Target, a Par3/HAL N-terminal domain-containing protein from Trypanosomatidae (possibly a single domain of it): MRIFVHVREKVIKLECGDGTQNVIWLGNAAMVHYDSSFGQKYGSPKYIQKEGGTMCDPNARVCDVLDDNQHVFAVLDNIEEVVTDA

Starting design, a 91-residue minibinder: GLSLKEKYKKAIKRLEEDEEFQRSLGMPKKVKKLIIKFLKKILKMLNKGKSDKKIKKKIKKMHASFAKKGYGADLQIIKRYFNVNIVPLPQ

Structure prediction before any mutation:
């Protein structure tokens, strides 16, 4: 099965096989395809949202909660939003 | 910085012992077990003092095996979190 993951300005096509990965895997896999640095400066995936904003259970399996060719959004931890100089 | 041996030891330890981190990867259990086995094989070669050339050749062979099974992205996810050389890099 195939899922389209939106990360920032990019849409990343992921081949998931039988979809037995947990949904959060989509975020991790998308980041390694994001750029040559694996998107490290933009943080780590926090959760996956469907179109319309519904948050997926990160521990649900892809095949159980998503359809083939579905579009989802990877929401990242905001690493550079606020830097506390403590 | 951490030596290459220490990076492999840390990766194996987290993958075996840190359930929260394991859940954050989202990998199937069988894929995680294969990755741990891969890391342990390379660590064993490092502990035996195998040459860099032999280690790089083994990494390339094992990466090709994972890619053929469809697990190439999973190895790259591990590289992202542990900065270990488990995928061939263009150099």
């Amino acid at each position: 099965m195939r899922i389209f993951v939106h990360v920032r300005e990019k849409v990343i096509k992921l081949e998931c096989g039988d979809g037995t990965q947990n949904v959060i895997w989509l975020g991790n896999a998308a980041m390694v395809h994001y750029d040559s640095s694996f998107g490290q400066k933009y943080g780590s995936p926090k959760y996956i949202q469907k179109e319309g904003g519904t948050m997926c259970d990160p521990n649900a399996r892809v095949c159980d909660v998503l359809d083939d060719n579905q579009h989802v959004f990877a929401v990242l931890d905001n690493i550079e939003e606020v830097v506390t100089d403590a | 910085g951490l030596s290459l041996k220490e990076k492999y030891k840390k990766a194996i330890k987290r993958l075996e012992e840190d359930e929260e981190f394991q859940r954050s990867l989202g990998m199937p259990k069988k894929v995680k077990k294969l990755i741990i086995k891969f890391l342990k094989k390379i660590l064993k070669m490092l502990n035996k003092g195998k040459s860099d050339k032999k280690i790089k050749k083994k990494i390339k062979k094992m990466h090709a095996s994972f890619a053929k099974k469809g697990y190439g992205a999973d190895l790259q996810i591990i590289k992202r979190y542990f900065n270990v050389n488990i995928v061939p890099l263009p150099q």

The site centers on a helical stretch of the target that presents W25, N28, A29, M31 and V32, with loop residues Q21, N22 and F38 nearby. The binder's helix 5 lies against this largely nonpolar surface through D74, Q76, I77, K79, R80 and Y81. Binder S24 and L25 in helix 2, and G26 in the following loop, add backbone hydrogen bonds to target N28 and N22.

All structures and binding outcomes here are computed, and none has been tested by experiment. Each step mutates the current lead, the best design so far, and is compared with it.

## Step 1: Q76E

After Q76E, the binder is predicted to show a large loss in affinity relative to the starting design. Binder Q76, in helix 5, rests against target V32 and F38, whereas the glutamate variant has no reliable bound model. A negative charge is probably costly to bury beside these nonpolar side chains. The mutation is dropped.

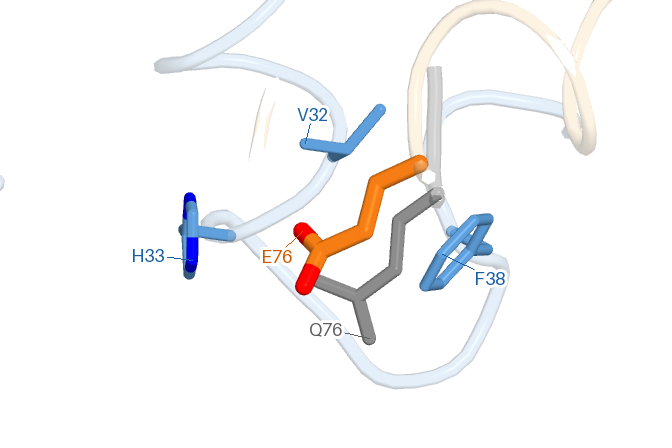
Q76E near target V32, H33 and F38, with the old side chain in gray, the new one in orange and target residues in blue. Dashes in these pictures mark polar contacts in a single prediction; some don't hold up in repeat predictions, and the text doesn't count them.

## Step 2: P28S

Once P28S is made, the binder is expected to grip the target about as tightly as the current lead does. The binder's loop proline leans on target Q21, while serine finds no lasting partner. The proline's contact therefore seems to be worth little. The starting design remains the lead.

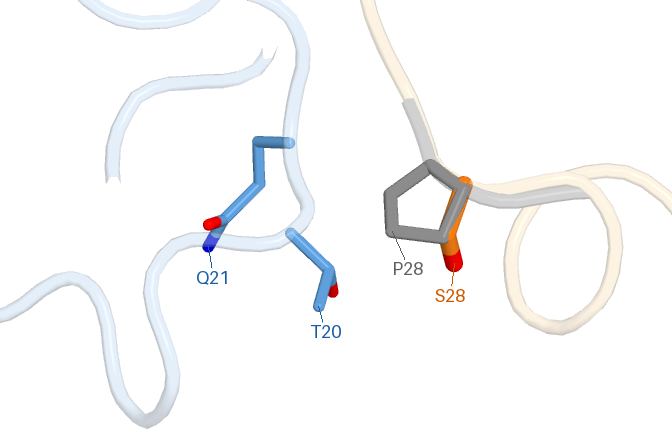
P28S beside target T20 and Q21.

## Step 3: D74E

For the D74E variant, we'd expect binding to be much weaker than the current lead's. Binder D74, in helix 5, hydrogen-bonds to target W25, and with glutamate the complex cannot be modelled with confidence. The charge is unchanged, so the extra length and flexibility may suit this spot less well. D74 stays.

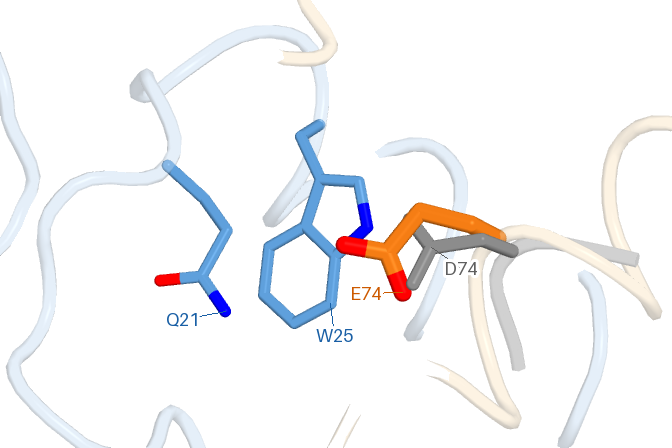
D74E with target Q21 and W25.

## Step 4: Q76L

After Q76L, the binder is predicted to gain affinity over the current lead. Leucine touches the same target residues as glutamine, V32 and F38, but offers them hydrocarbon in place of a polar amide. Together with the glutamate result, this suggests that the patch prefers a nonpolar partner. L76 is carried forward.

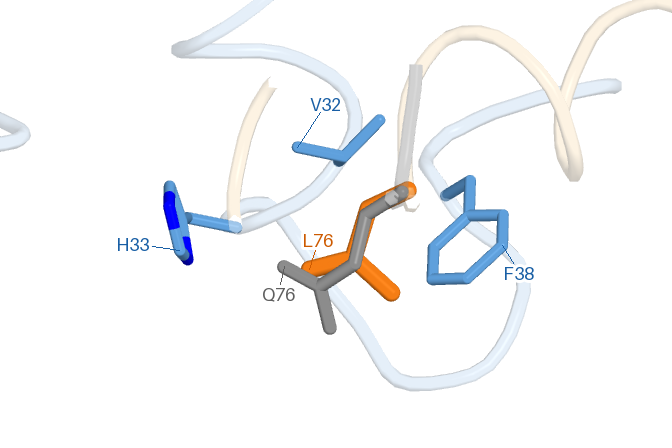
Q76L against target V32, H33 and F38.

## Step 5: R23H, P28Y and R80T

Once R23H, P28Y and R80T are made, the modelled binder grips the target far more loosely than the current lead does. No dependable bound arrangement emerges.

In the lead, binder R23 in helix 2 only grazes target I24 and N59, and P28 rests on target Q21. Binder R80 does much more, lying across target M31, V32, F38 and Q40 and hydrogen-bonding to the backbone of F38 and G43. Threonine's shorter reach is a plausible cause, but the mutations are not separated here. None is kept.

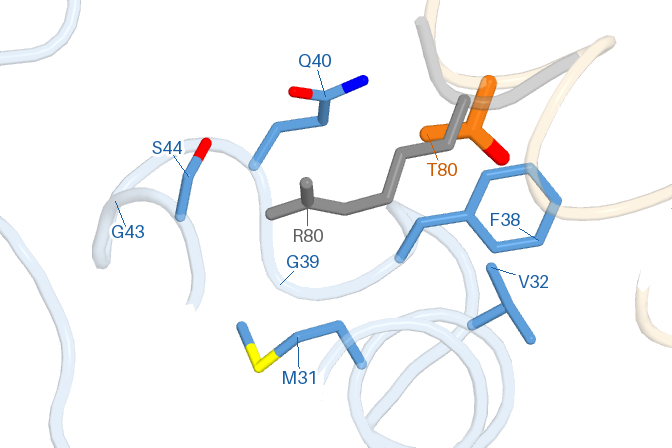
R80T, with the variant laid onto the earlier design's pose, among target M31, V32, F38, Q40 and G43.

## Step 6: S24R, P28E and H63Y

For the variant with S24R, P28E and H63Y, we'd expect binding to be stronger than the current lead's. Binder R24 retains serine's backbone hydrogen bond to target N28. Its long, positive side chain adds salt bridges with target D77 and E81 and a hydrogen bond to the P45 backbone. Binder E28 still touches target Q21, and also contacts and hydrogen-bonds to T20.

Position 63, in the binder's helix 4, has no persistent target contact as either residue. Elsewhere, binder K10 meets target V83, and binder R80 adds hydrogen bonds to target S44 and the G39 backbone. This step cannot divide the credit, and all three mutations go forward.

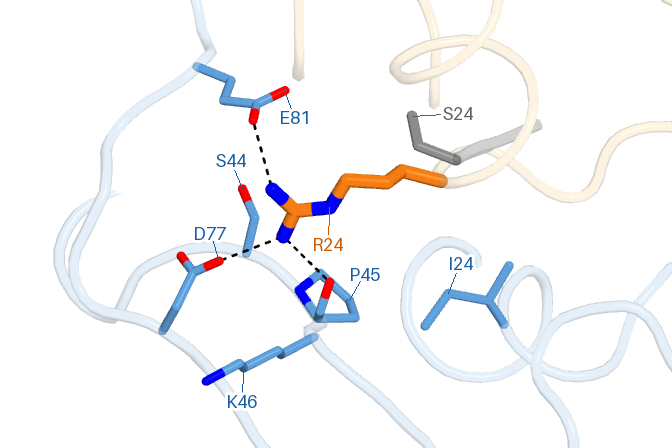
S24R with target I24, P45, D77 and E81.

## Step 7: A73L

After A73L, the binder shows a predicted gain in affinity over the current lead. Alanine at this helix 5 position hardly reaches target W25 and V32. Leucine settles against W25, A29, V32 and H33, probably filling nonpolar space that was left open.

Other contacts shift too. In helix 1, binder K7 meets target V83 and forms a salt bridge with D85, and binder R14 pairs with target E80. Binder R24 gives up target E81, while binder R80 loses its contact with target V32 and its backbone bond to Q40. L73 joins the lead.

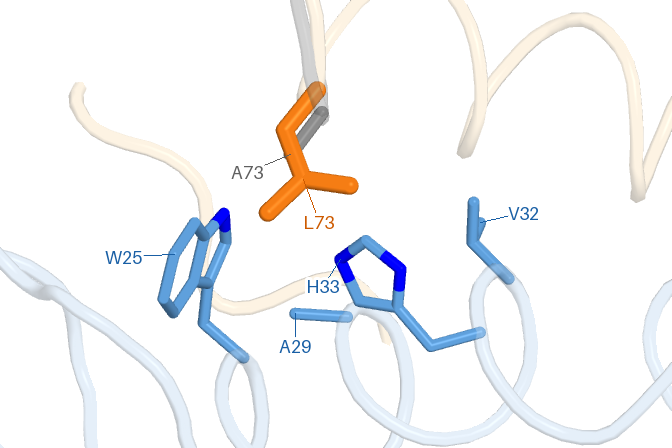
A73L against target W25, A29, V32 and H33.

## Step 8: E28Y

Once E28Y is made, the binder is expected to hold the target much more loosely than the current lead does. Tyrosine keeps the contacts with target T20 and Q21 and even adds a hydrogen bond to the Q21 backbone. However, nearby binder G26 loses its backbone pairing with target N22, and binder R24 comes off target I24. The bulky ring may displace the loop, at a cost its own contacts cannot repay. E28 stays.

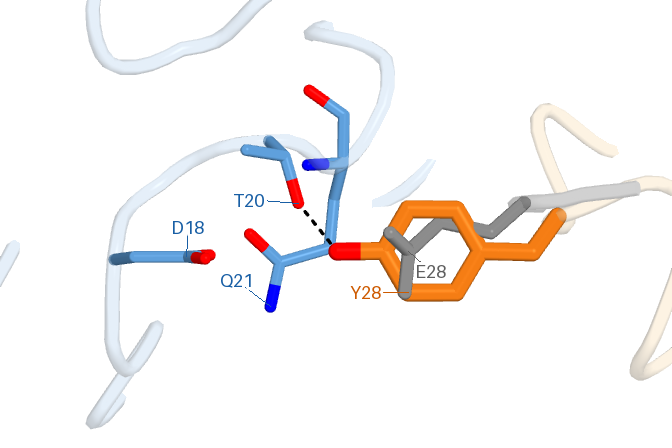
E28Y beside target D18, T20 and Q21.

## Step 9: I77F

For the I77F variant, predicted binding is far weaker than the current lead's. Binder I77 sits in the middle of the helix 5 face, against target W25, N28, A29 and V32. With phenylalanine there is no trustworthy model of the complex. The ring is nonpolar but probably too large for this space, and I77 is retained.

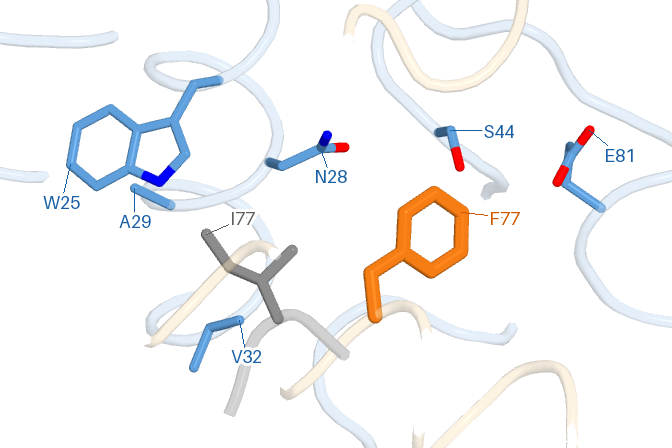
I77F among target W25, N28, A29 and V32.

## Step 10: M27K

After M27K, the binder is computed to suffer a large loss in affinity relative to the current lead. Binder M27 only brushes target W25, yet the lysine variant has no well-defined binding mode. So light a contact does not explain the result; methionine may help shape the binder's loop. The lead is unchanged.

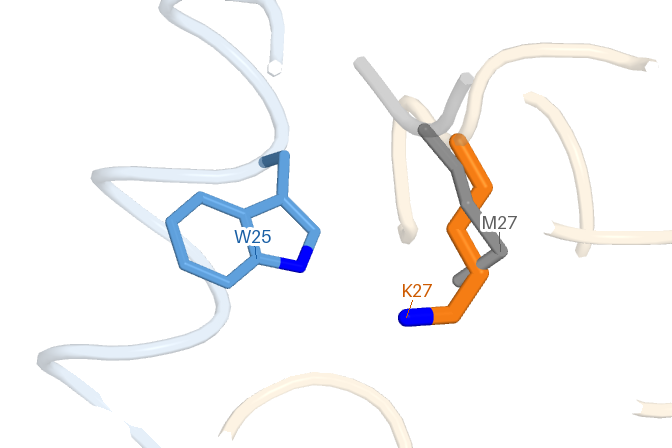
M27K next to target W25.

## Step 11: R24S, E28P and L76F

Once R24S, E28P and L76F are made, the binder is predicted to grip far more loosely than the current lead does. Binder S24 keeps only the backbone bond to target N28, forfeiting arginine's links to I24, S44, P45, D77 and E80. Binder P28 touches target Q21 but loses T20, and binder L2 and K7 leave the target's C-terminal tail.

Binder F76 reaches target V32 and F38, whereas L76 in this lead contacts only V32. Its own effect cannot be read amid the other changes. The set is discarded.

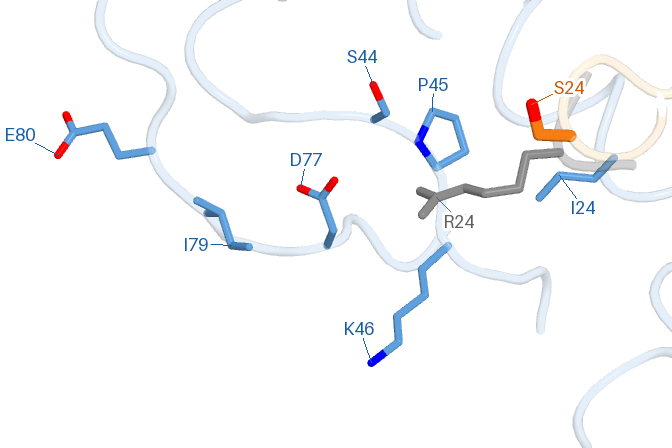
R24S with target I24, S44, P45, D77 and E80.

## Step 12: M27Y

For the M27Y variant, we'd expect much weaker binding than the current lead's. Tyrosine makes fuller contact with target W25 than methionine does, while binder R24 slips off target I24. These small shifts hardly account for the drop. Since both a charged and an aromatic replacement fare badly, the loop may depend on methionine's slim, nonpolar shape. M27 stays.

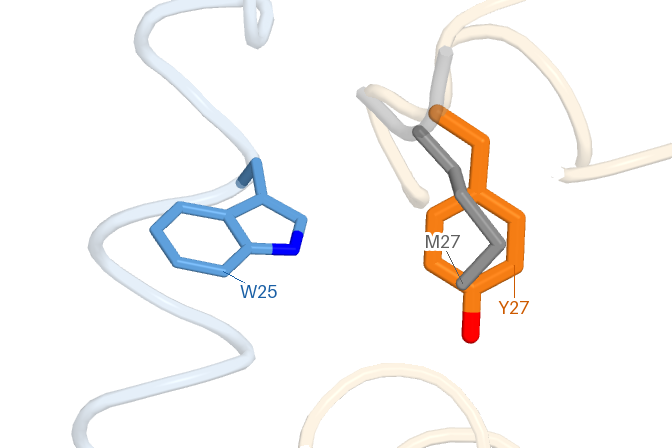
M27Y next to target W25.

## Step 13: I77Y

After I77Y, the binder is predicted to lose a great deal of affinity relative to the current lead. Isoleucine's fit against target W25, N28, A29 and V32 gives way to a complex that cannot be placed reliably. This mirrors phenylalanine, pointing to ring bulk more than the hydroxyl as the likely problem. The mutation is dropped.

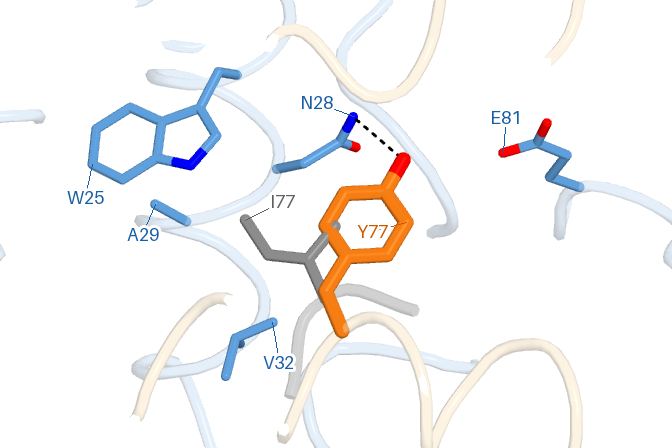
I77Y among target W25, N28, A29 and V32.

## Step 14: K10H, D74E and N83L

Once K10H, D74E and N83L are made, the modelled grip is far looser than the current lead's. Binder H10 scarcely reaches target V83, which lysine lay against. In the binder's C-terminal loop, L83 contacts target V83 and T84 but cannot make asparagine's hydrogen bond to D85. Binder E74 does keep the bond to target W25.

The pairings of binder R14 with target E80 and binder G26 with target N22 also disappear. D74E was damaging alone in an earlier lead and may contribute, but its share is unknown. None is adopted.

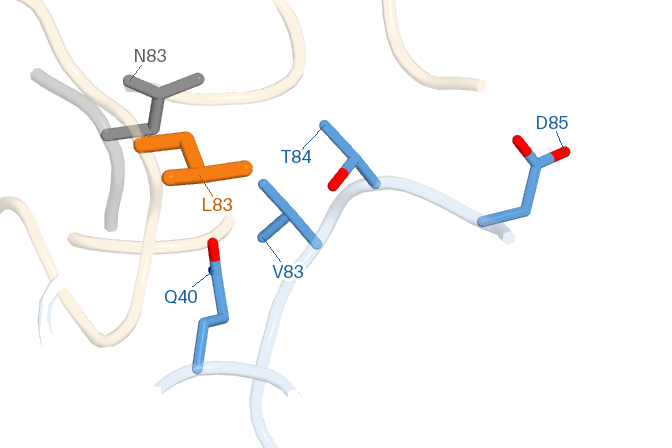
N83L near target Q40, V83, T84 and D85.

## Step 15: R80G

For the R80G variant, we'd expect binding to be far weaker than the current lead's. Binder R80 lies on target M31 and F38 and hydrogen-bonds to S44 and the backbone of F38 and G43. Glycine removes the side chain and may also loosen helix 5, and no convincing complex is found. This single mutation supports the suspicion about R80T in step 5. R80 stays.

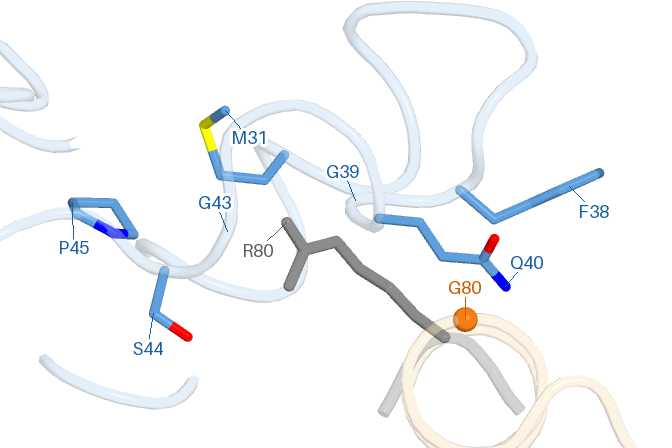
R80G among target M31, F38, G43 and S44.

## Step 16: R24S

After R24S alone, the binder shows a predicted loss in affinity relative to the current lead. The backbone bond to target N28 survives, but the D77 salt bridge, the hydrogen bonds to the S44 and P45 backbone, and the contacts with I24 and E80 go. Binder L2 and K7 again leave the target's tail.

Arginine thus appears to earn its place. The loss is smaller than in step 11, implying an added cost there from E28P, L76F or both. R24 is retained.

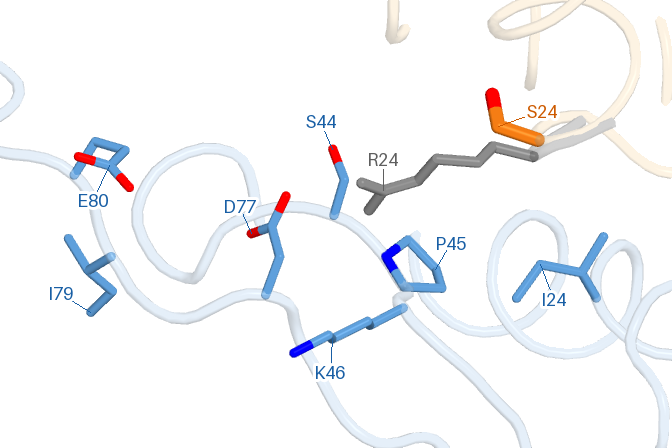
R24S beside target I24, S44, P45, D77 and E80.

## Step 17: R24S, E28P and Y81I

Once R24S, E28P and Y81I are made, the binder is expected to grip much more loosely than the current lead does. Positions 24 and 28 shed the same contacts as in step 11. Binder Y81, in helix 5, hydrogen-bonds to target N28, rests on N28, S44 and V82, and pairs its backbone with that of V83. Isoleucine holds none of these.

The drop exceeds that of R24S alone, although E28P and Y81I cannot be told apart. The lead stands.

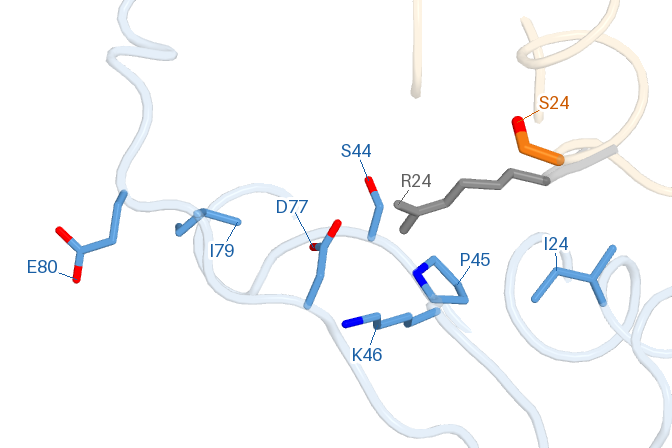
R24S near target S44, P45, K46 and D77.

## Step 18: L25I

For the L25I variant, predicted binding is weaker than the current lead's. Both binder residues make the backbone hydrogen bond to target N28. Binder R24 loses target I24, while binder R80 regains its backbone bond to target Q40. The contacts give no clear explanation, though isoleucine's branching close to the backbone may sit less well in helix 2. L25 stays.

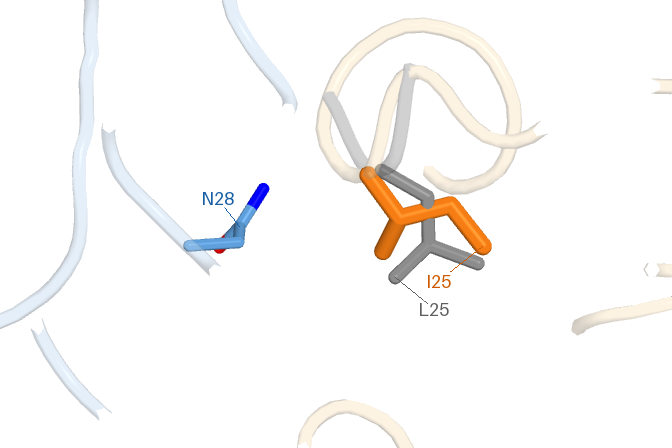
L25I beside target N28.

## The final design

The best design is the lead from step 7, carrying S24R, P28E, H63Y, A73L and Q76L. It is predicted to bind far more strongly than the starting design, with a confidently modelled interface.

Final sequence: GLSLKEKYKKAIKRLEEDEEFQRRLGMEKKVKKLIIKFLKKILKMLNKGKSDKKIKKKIKKMYASFAKKGYGLDLLIIKRYFNVNIVPLPQ

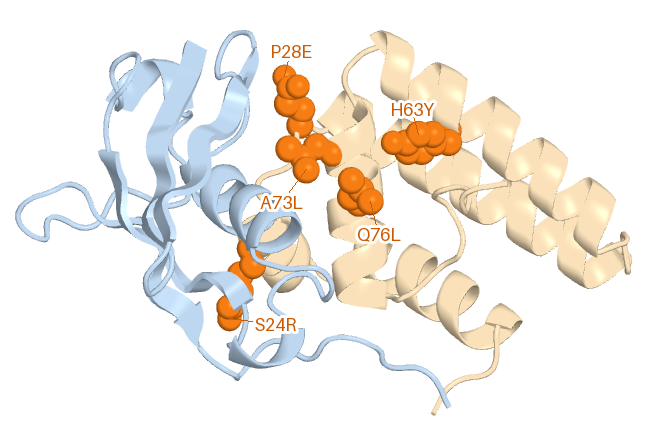
The whole final complex, with the target in pale blue, the binder in pale orange and side chains that differ from the start as orange spheres.

## What this target wants

The predictions favor medium-sized aliphatic side chains against target W25, A29 and V32: leucine at binder positions 73 and 76, and isoleucine at 77. Around that core they favor aspartate at 74, bonding to target W25, and arginine at both 80 and 24. Binder R80 covers target M31 and F38 and reaches backbone groups, while binder R24 pairs with target D77.

The modelled interface also uses binder Y81 at target N28, binder E28 at target T20, and the lysines and arginine of helix 1 along the target's acidic tail. The evidence for these is less direct, and nothing shows that Y63 helps.

The predictions disfavor glutamate at binder positions 74 and 76, aromatic rings at 77, tyrosine at 28, and stripping back either key arginine. They also favor leaving L25 and M27 alone, in the segment whose backbone bonds to target N28 and N22. There, a side chain that gains contacts can still weaken predicted binding.